User: An aspartate in a target loop, hydrogen-bonded by an antibody's CDR-H2, marks this site on the carrier domain-containing protein from Ancylobacter.

Target: MLPTHTAVTEWMLQYIASTLELDRSAVALDARFDSYGLDSLEVAVMVGLLEDEFSLEMMEEEKQAVPSIEGIVVALVNGGKVQEG

Starting Fv: VH: DVQLQESGPSLVKPSQTLSLTCSVTGDSFIYVRRSWIRKFPGNRLEYMGYVSYGEPPLYNPSLKSRISITRDTSKNQYYLDLNSVTTEDTATYYCANMRRGYWGQGTLVTVSA VL: DIVLTQSPATLSVTPGNSVSLSCRASQSVSLFLHWYQQKSHESPRLLIKYAEIRESGIPSRFRGRGRGTRFRLSINSVETEDFGMYFCQQSLEDIRTFGGGTKLEIK

Backbone model:
């Protein structure tokens, strides 16, 4: 069964907020990861953990999506790995 | 330059409340989690908890209902209250931003009759 | 709670020699393991984040390795300024925990 859009979004929100020691409200879904302080290694670690958490494999095209929570989730929906809505 | 500075009494009697202030300069972002950590004699570190702006604070279960961490965003300060202290609460207390590794200089609080 | 066990408790070394410090977690913390140095009367100083990434300004003689439950901090050619306490810390859980520390002292 595919994970939901909401579950993946919430997981990434919680992960980023904990990692940056921020209130979750400070993490905008459409903001670029680097705009609130995630570097490229931190993003790569998060993506690997996301794949493990939801038993999915991101293709290179999906990894090149807009580097934001929304960008990744939309790419996974378009790739048929995450349910819409 | 982000700086954190602890202030408060250096001596507290058993059964009283230990109250400390952390003053932050160089960072006024209200959504940053604000943490307290203490270091016991013998070099054991304990994460005490944090306060947030729009989320409930989170406390180490070892401190249960004895701990309260609060903030005043207008003063860019946050506070530690630890109730019913004993001599085992003698420690150096730090305020910190754990993600960035910014720690205050620490303040030694001795609990003694 | 995730328990971090550091060994050895004390490590005596002659400057110029190399050392390795160990940190073991009671359950996997993935890469969420960080290393701090604390000298007498100073605040902890972040050395290594996410197991292997040196913090800005940290000399290259400090190197972290590890993943999951086993982590090491290596110091090549120890300098006199390196003596002090070293702590590992996990950030997998919001309630962070620290290891008991390794004291690095002059032999």
């Amino acid at each position: 069964m595919l994970p939901t859009h909401t579950a993946v979004t919430e997981w990434m929100l919680q992960y980023i907020a904990s990692t940056l020691e921020l209130d979750r409200s400070a993490v905008a879904l459409d903001a670029r990861f680097d705009s609130y302080g995630l570097d490229s290694l931190e993003v790569a670690v998060m993506v690997g953990l996301l794949e493990d958490e939801f038993s999915l494999e991101m293709m290179e095209e999906e990894k090149q999506a807009v580097p934001s929570i929304e960008g990744i989730v939309v790419a996974l929906v378009n790739g048929g790995k995450v349910q819409e809505g | 330059d982000v700086q954190l500075q602890e202030s408060g009494p250096s001596l507290v009697k058993p059964s009283q409340t230990l109250s400390l202030t952390c003053s932050v300069t160089g960072d006024s972002f209200i959504y940053v989690r604000r943490s307290w950590i203490r270091k016991f004699p013998g070099n054991r570190l304990e994460y005490m908890g944090y306060v947030s702006y729009g989320e409930p604070p989170l406390y180490n279960p070892s401190l249960k209902s004895r701990i309260s961490i609060t903030r005043d965003t207008s003063k860019n300060q946050y506070y530690l209250d630890l109730n019913s202290v004993t001599t085992e609460d003698t420690a150096t207390y730090y305020c910190a931003n754990m993600r960035r590794g910014y720690w205050g200089q620490g303040t030694l609080v001795t609990v003694s009759a | 709670d995730i328990v971090l066990t550091q060994s050895p408790a004390t490590l005596s070394v002659t400057p110029g020699n190399s050392v390795s410090l160990s940190c073991r977690a009671s359950q996997s913390v993935s890469l969420f393991l960080h290393w701090y140095q604390q000298k007498s009367h100073e605040s902890p100083r972040l050395l290594i984040k996410y197991a292997e990434i040196r913090e800005s300004g940290i000399p290259s003689r400090f190197r972290g390795r590890g993943r999951g439950t086993r982590f090491r901090l290596s110091i090549n050619s120890v300098e006199t300024e390196d003596f002090g306490m070293y702590f590992c810390q996990q950030s997998l859980e919001d309630i962070r925990t620290f290891g008991g520390g390794t004291k690095l002292e002059i032999k």

How are candidates compared?

Expert: Every structure and outcome is computed rather than measured, with effects on binding inferred from how the modelled interfaces rate. Numbering is sequential along each chain. Antibody residues are marked heavy or light; others, like that aspartate, D23, are the target's.

User: What does heavy R33K with light S91K do?

Expert: Heavy R33 touches E21 and L22, while light S91 has no steady partner. The pair is predicted to be neutral, so the starting design remains the current lead. Light K91 forms a salt bridge with E21, but the pose shifts and light-chain contacts with L41 and E42 disappear, perhaps cancelling the benefit.

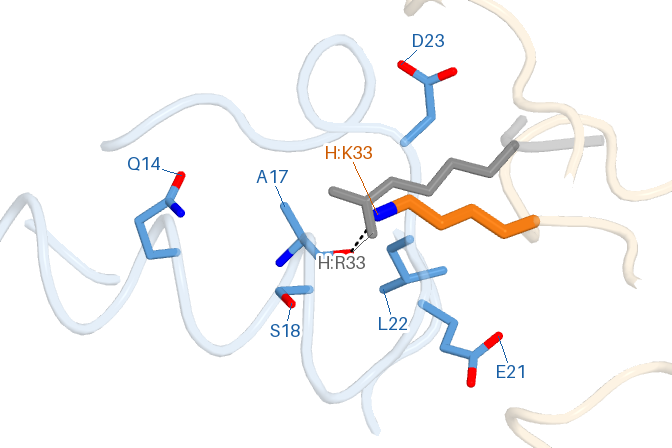
Heavy R33K near A17, E21 and L22, with the old side chain gray, the new one orange and target residues blue. The close-ups each come from a single predicted structure, whose polar contacts are dashed; the text goes by what most predictions agree on, which may be fewer bonds.

User: And light Y50F?

Expert: Light Y50, in CDR-L2, hydrogen-bonds to E42. Predicted binding is about the same, and tyrosine stays. The phenylalanine lies against Y15, T19 and L49, which may compensate for the lost bond.

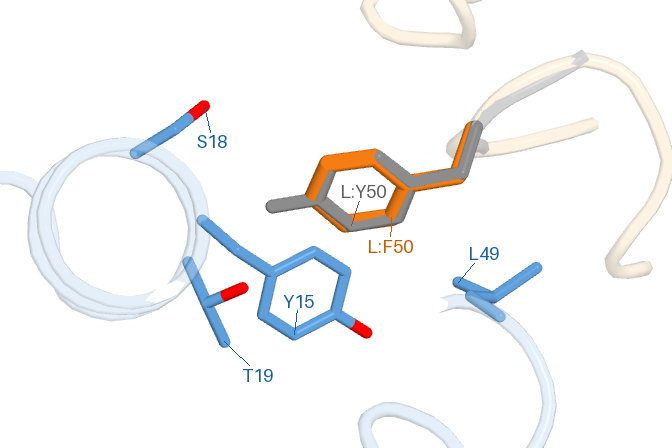
Light Y50F near Y15, T19 and L49, with the old binder overlaid on the new pose.

User: What about heavy E55H?

Expert: Heavy E55, in CDR-H2, touches R24 and bonds to D23 through its backbone, despite their like charges. This candidate comes out far behind in the prediction and is dropped. No reliable pose emerges, so contacts cannot explain why.

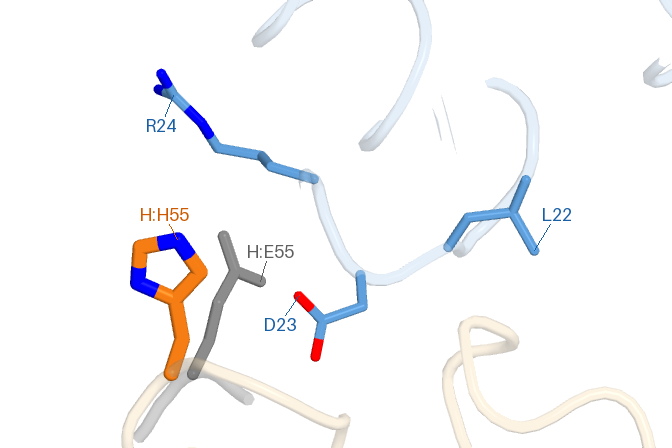
Heavy E55H overlaid on the earlier pose, near L22, D23 and R24.

User: And heavy E55Y?

Expert: Replacing the same glutamate beside D23 and R24 gives a large predicted loss, again without a dependable pose. Possibly this turn accommodates rings poorly.

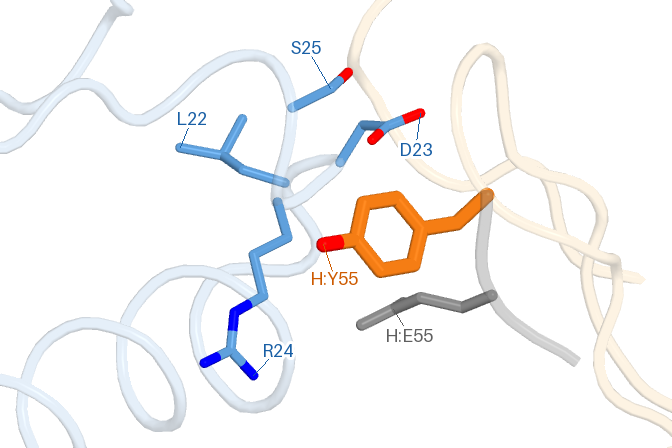
Heavy E55Y near D23, R24 and S25.

User: How does heavy G54H with light L31M fare?

Expert: Heavy G54 bonds to D23 through its backbone, and light L31 rests against V45. The pair comes out ahead in the prediction and becomes the current lead. Heavy H54 keeps that bond and adds one to S25, light M31 reaches L49, and heavy R100 gains a salt bridge with D39. Either mutation could be responsible.

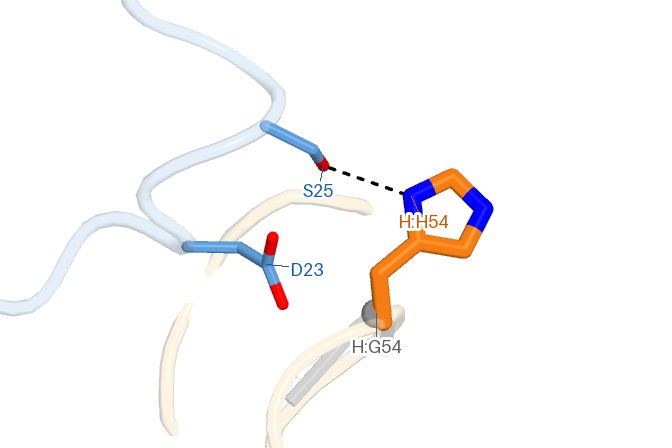
Heavy G54H near D23 and S25, with the old binder overlaid on the new pose.

User: What follows from heavy H54E?

Expert: The histidine contacts D23 and S25. Predicted binding is stronger with glutamate, which is carried forward. The backbone bond to D23 survives, but S25 is released and like charges now sit close, so local contacts don't explain the result. New bonds from heavy R33 and heavy R99 to the target backbone may contribute, although heavy R100 loses its salt bridges.

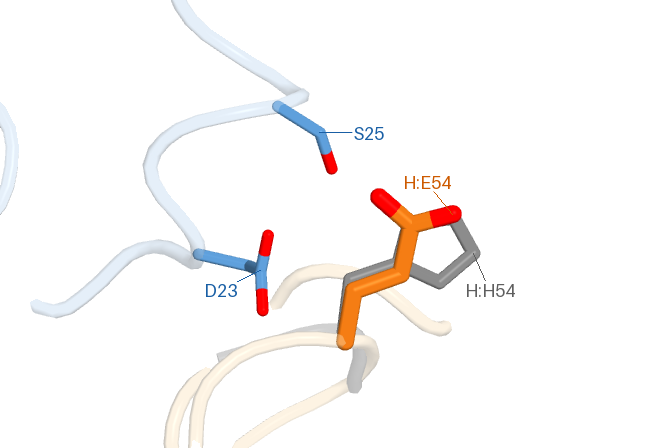
Heavy H54E near D23 and S25, with the old binder overlaid on the new pose.

User: And light F32T?

Expert: Light F32, in CDR-L1, lies against Y15, V45 and L49 on the target's helices. The mutation is predicted to be beneficial and joins the current lead. Threonine only grazes those residues, while light L92 now meets L49. A smaller side chain may let the light chain settle more comfortably.

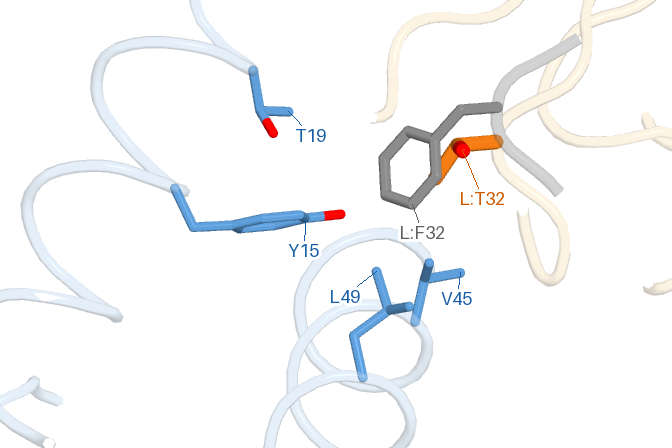
Light F32T near Y15, V45 and L49.

User: What does heavy M98S do?

Expert: Heavy M98, in CDR-H3, makes a backbone hydrogen bond to E21. Predicted binding is weaker, so methionine stays. Serine preserves the bond, but light Y50 loses touch with L41. Methionine's bulk may support the neighbouring loops.

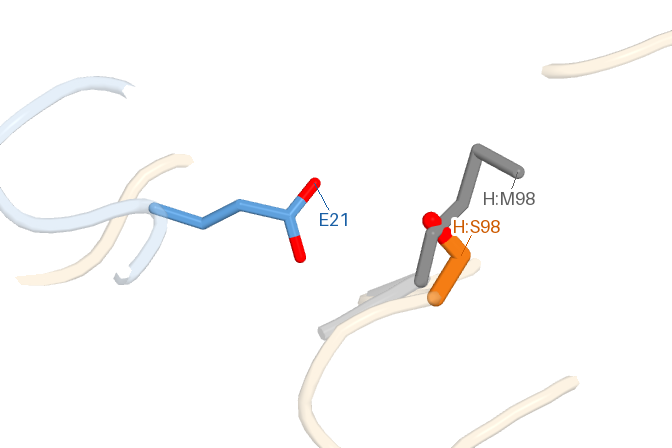
Heavy M98S near E21.

User: How about heavy R33L with light Y50D?

Expert: Heavy R33 contacts A17, E21 and L22; light Y50 touches L41 and V45 and bonds to E42. The result is a large predicted loss, and neither mutation is kept. Leucine cannot replace arginine's bond to the L22 backbone, and aspartate brings negative charge beside E42. Either could be costly.

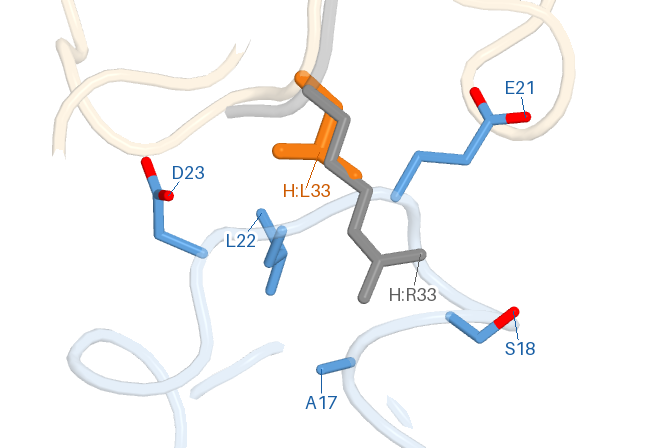
Heavy R33L near A17, E21, L22 and D23.

User: And heavy E55K with light T32W?

Expert: Heavy E55 bonds to D23 and now forms a salt bridge with R24, while light T32 skims Y15, V45 and L49. This candidate falls far behind in the prediction and is discarded. Its pose is uncertain; repulsion from R24 and crowding by tryptophan are both plausible, but this pair cannot separate them.

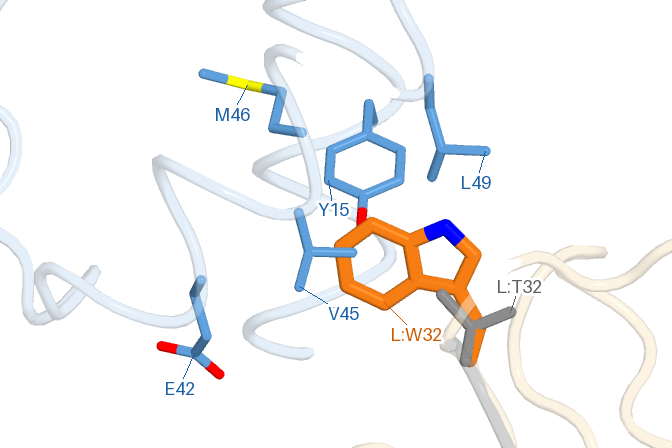
Light T32W overlaid on the earlier pose, near Y15, V45 and L49.

User: What happens with heavy Y31T?

Expert: Heavy Y31, in CDR-H1, pairs backbone to backbone with D23. The prediction is essentially unchanged, and the current lead stands. Threonine touches A26 and keeps the backbone bond, which probably depends little on the side chain.

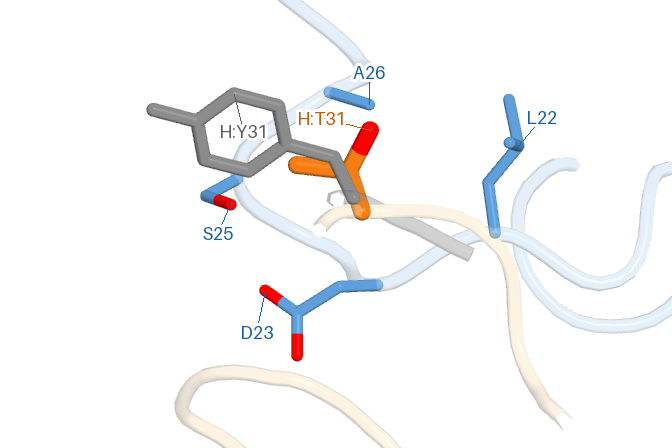
Heavy Y31T near D23 and A26.

User: And light Y50E?

Expert: The tyrosine spans L41, E42 and V45. This mutation is predicted to be deleterious and is left out. Glutamate bonds to Y15 but sits close to E42. Charge repulsion would fit both the tolerated phenylalanine and the predicted loss in the candidate carrying aspartate here.

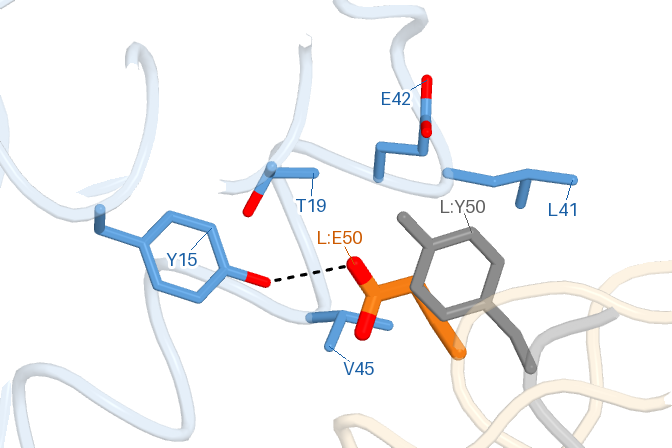
Light Y50E near Y15, E42 and V45.

User: What about heavy E55M?

Expert: The glutamate engages D23 and R24. Methionine comes out level in the prediction and is not adopted. It keeps the backbone bond to D23 and lies along R24, so the salt bridge seems dispensable. A flexible side chain without a ring or positive charge may be enough.

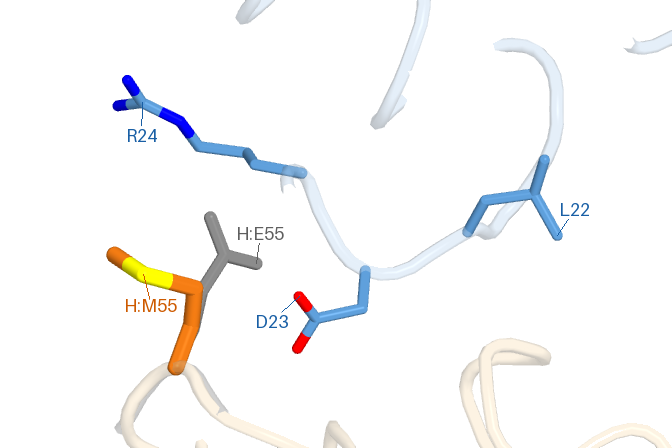
Heavy E55M near L22, D23 and R24.

User: And light T32W alone?

Expert: Light T32 hardly reaches Y15, V45 and L49. Predicted binding is far weaker with tryptophan, so threonine stays. The ring contacts Y15 and L49, while light L92 loses L49 and light Y50 loses L41. Bulk here seems to displace neighbours, and could by itself account for the result alongside heavy E55K.

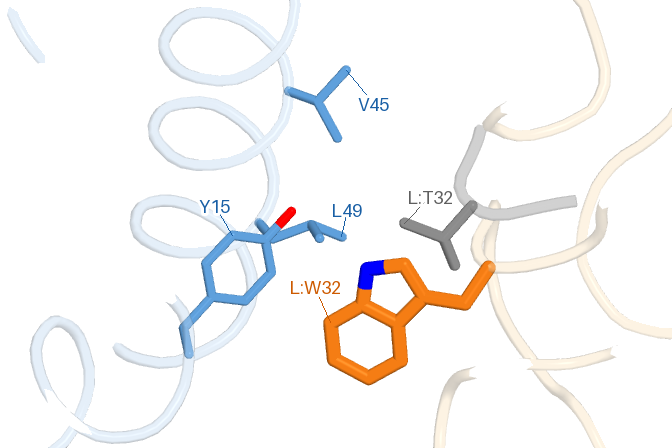
Light T32W near Y15, V45 and L49.

User: How does light D94H fare?

Expert: Light D94, in CDR-L3, hydrogen-bonds to S18. There is no clear predicted gain or loss, and aspartate remains. Histidine touches S18 without the bond, suggesting that the bond adds little.

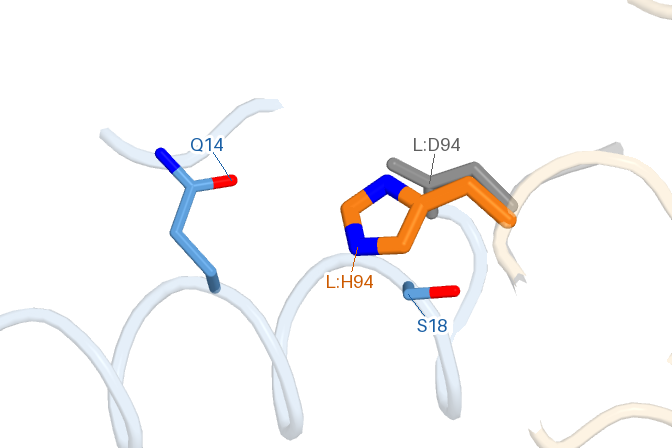
Light D94H near Q14 and S18.

User: And heavy Y31R with light D94Q?

Expert: Heavy Y31 bonds to the D23 backbone, and light D94 to S18. Together the mutations are predicted to be neutral and are not kept. Arginine retains the backbone bond and adds one to S25, while glutamine simply rests against S18. Both positions appear tolerant, as their single mutations suggest.

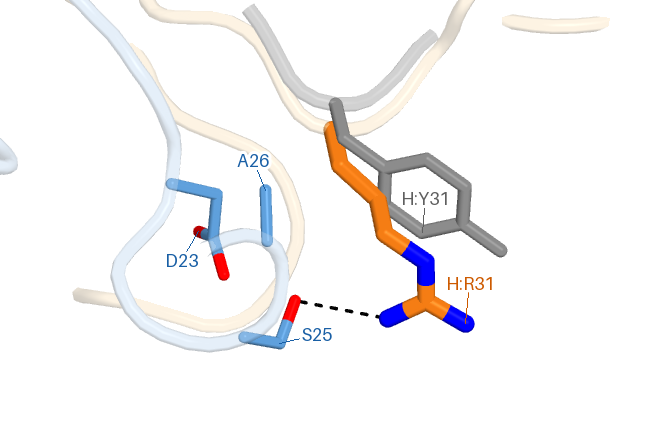
Heavy Y31R near D23, S25 and A26.

User: Which design is best overall?

Expert: The one carrying heavy G54E, light L31M and light F32T. It comes out far ahead of the start in the prediction, with a confidently modelled interface.

Its sequence: VH: DVQLQESGPSLVKPSQTLSLTCSVTGDSFIYVRRSWIRKFPGNRLEYMGYVSYEEPPLYNPSLKSRISITRDTSKNQYYLDLNSVTTEDTATYYCANMRRGYWGQGTLVTVSA VL: DIVLTQSPATLSVTPGNSVSLSCRASQSVSMTLHWYQQKSHESPRLLIKYAEIRESGIPSRFRGRGRGTRFRLSINSVETEDFGMYFCQQSLEDIRTFGGGTKLEIK

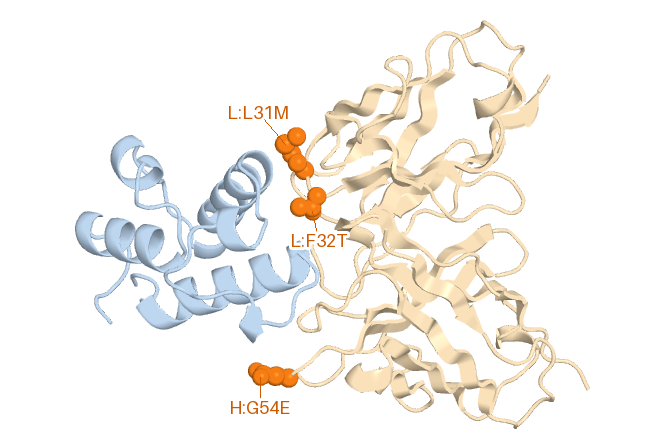
The whole final complex, with the target pale blue, the binder pale orange and side chains that differ from the start as orange spheres.

User: What does this target want from a binder?

Expert: The predictions favor hydrogen bonds around D23, from heavy S52 and the backbones of heavy 31 and 53 to 55. They also favor designs with arginines along the acidic surface: heavy R33 against E21 and L22, light R96 paired with E21, and heavy R99 with E42.

Among the side chains tried, they prefer glutamate at heavy 54, glutamate or methionine at heavy 55, and methionine at heavy 98. Facing the helices, they favor a small residue such as threonine at light 32 and an uncharged aromatic at light 50. Light M31 is never assessed alone, and heavy 31 and light 94 accept varied residues.

The choices to avoid, going by the predictions, are rings at heavy 55, serine at heavy 98, bulk at light 32, and negative charge at light 50 beside E42.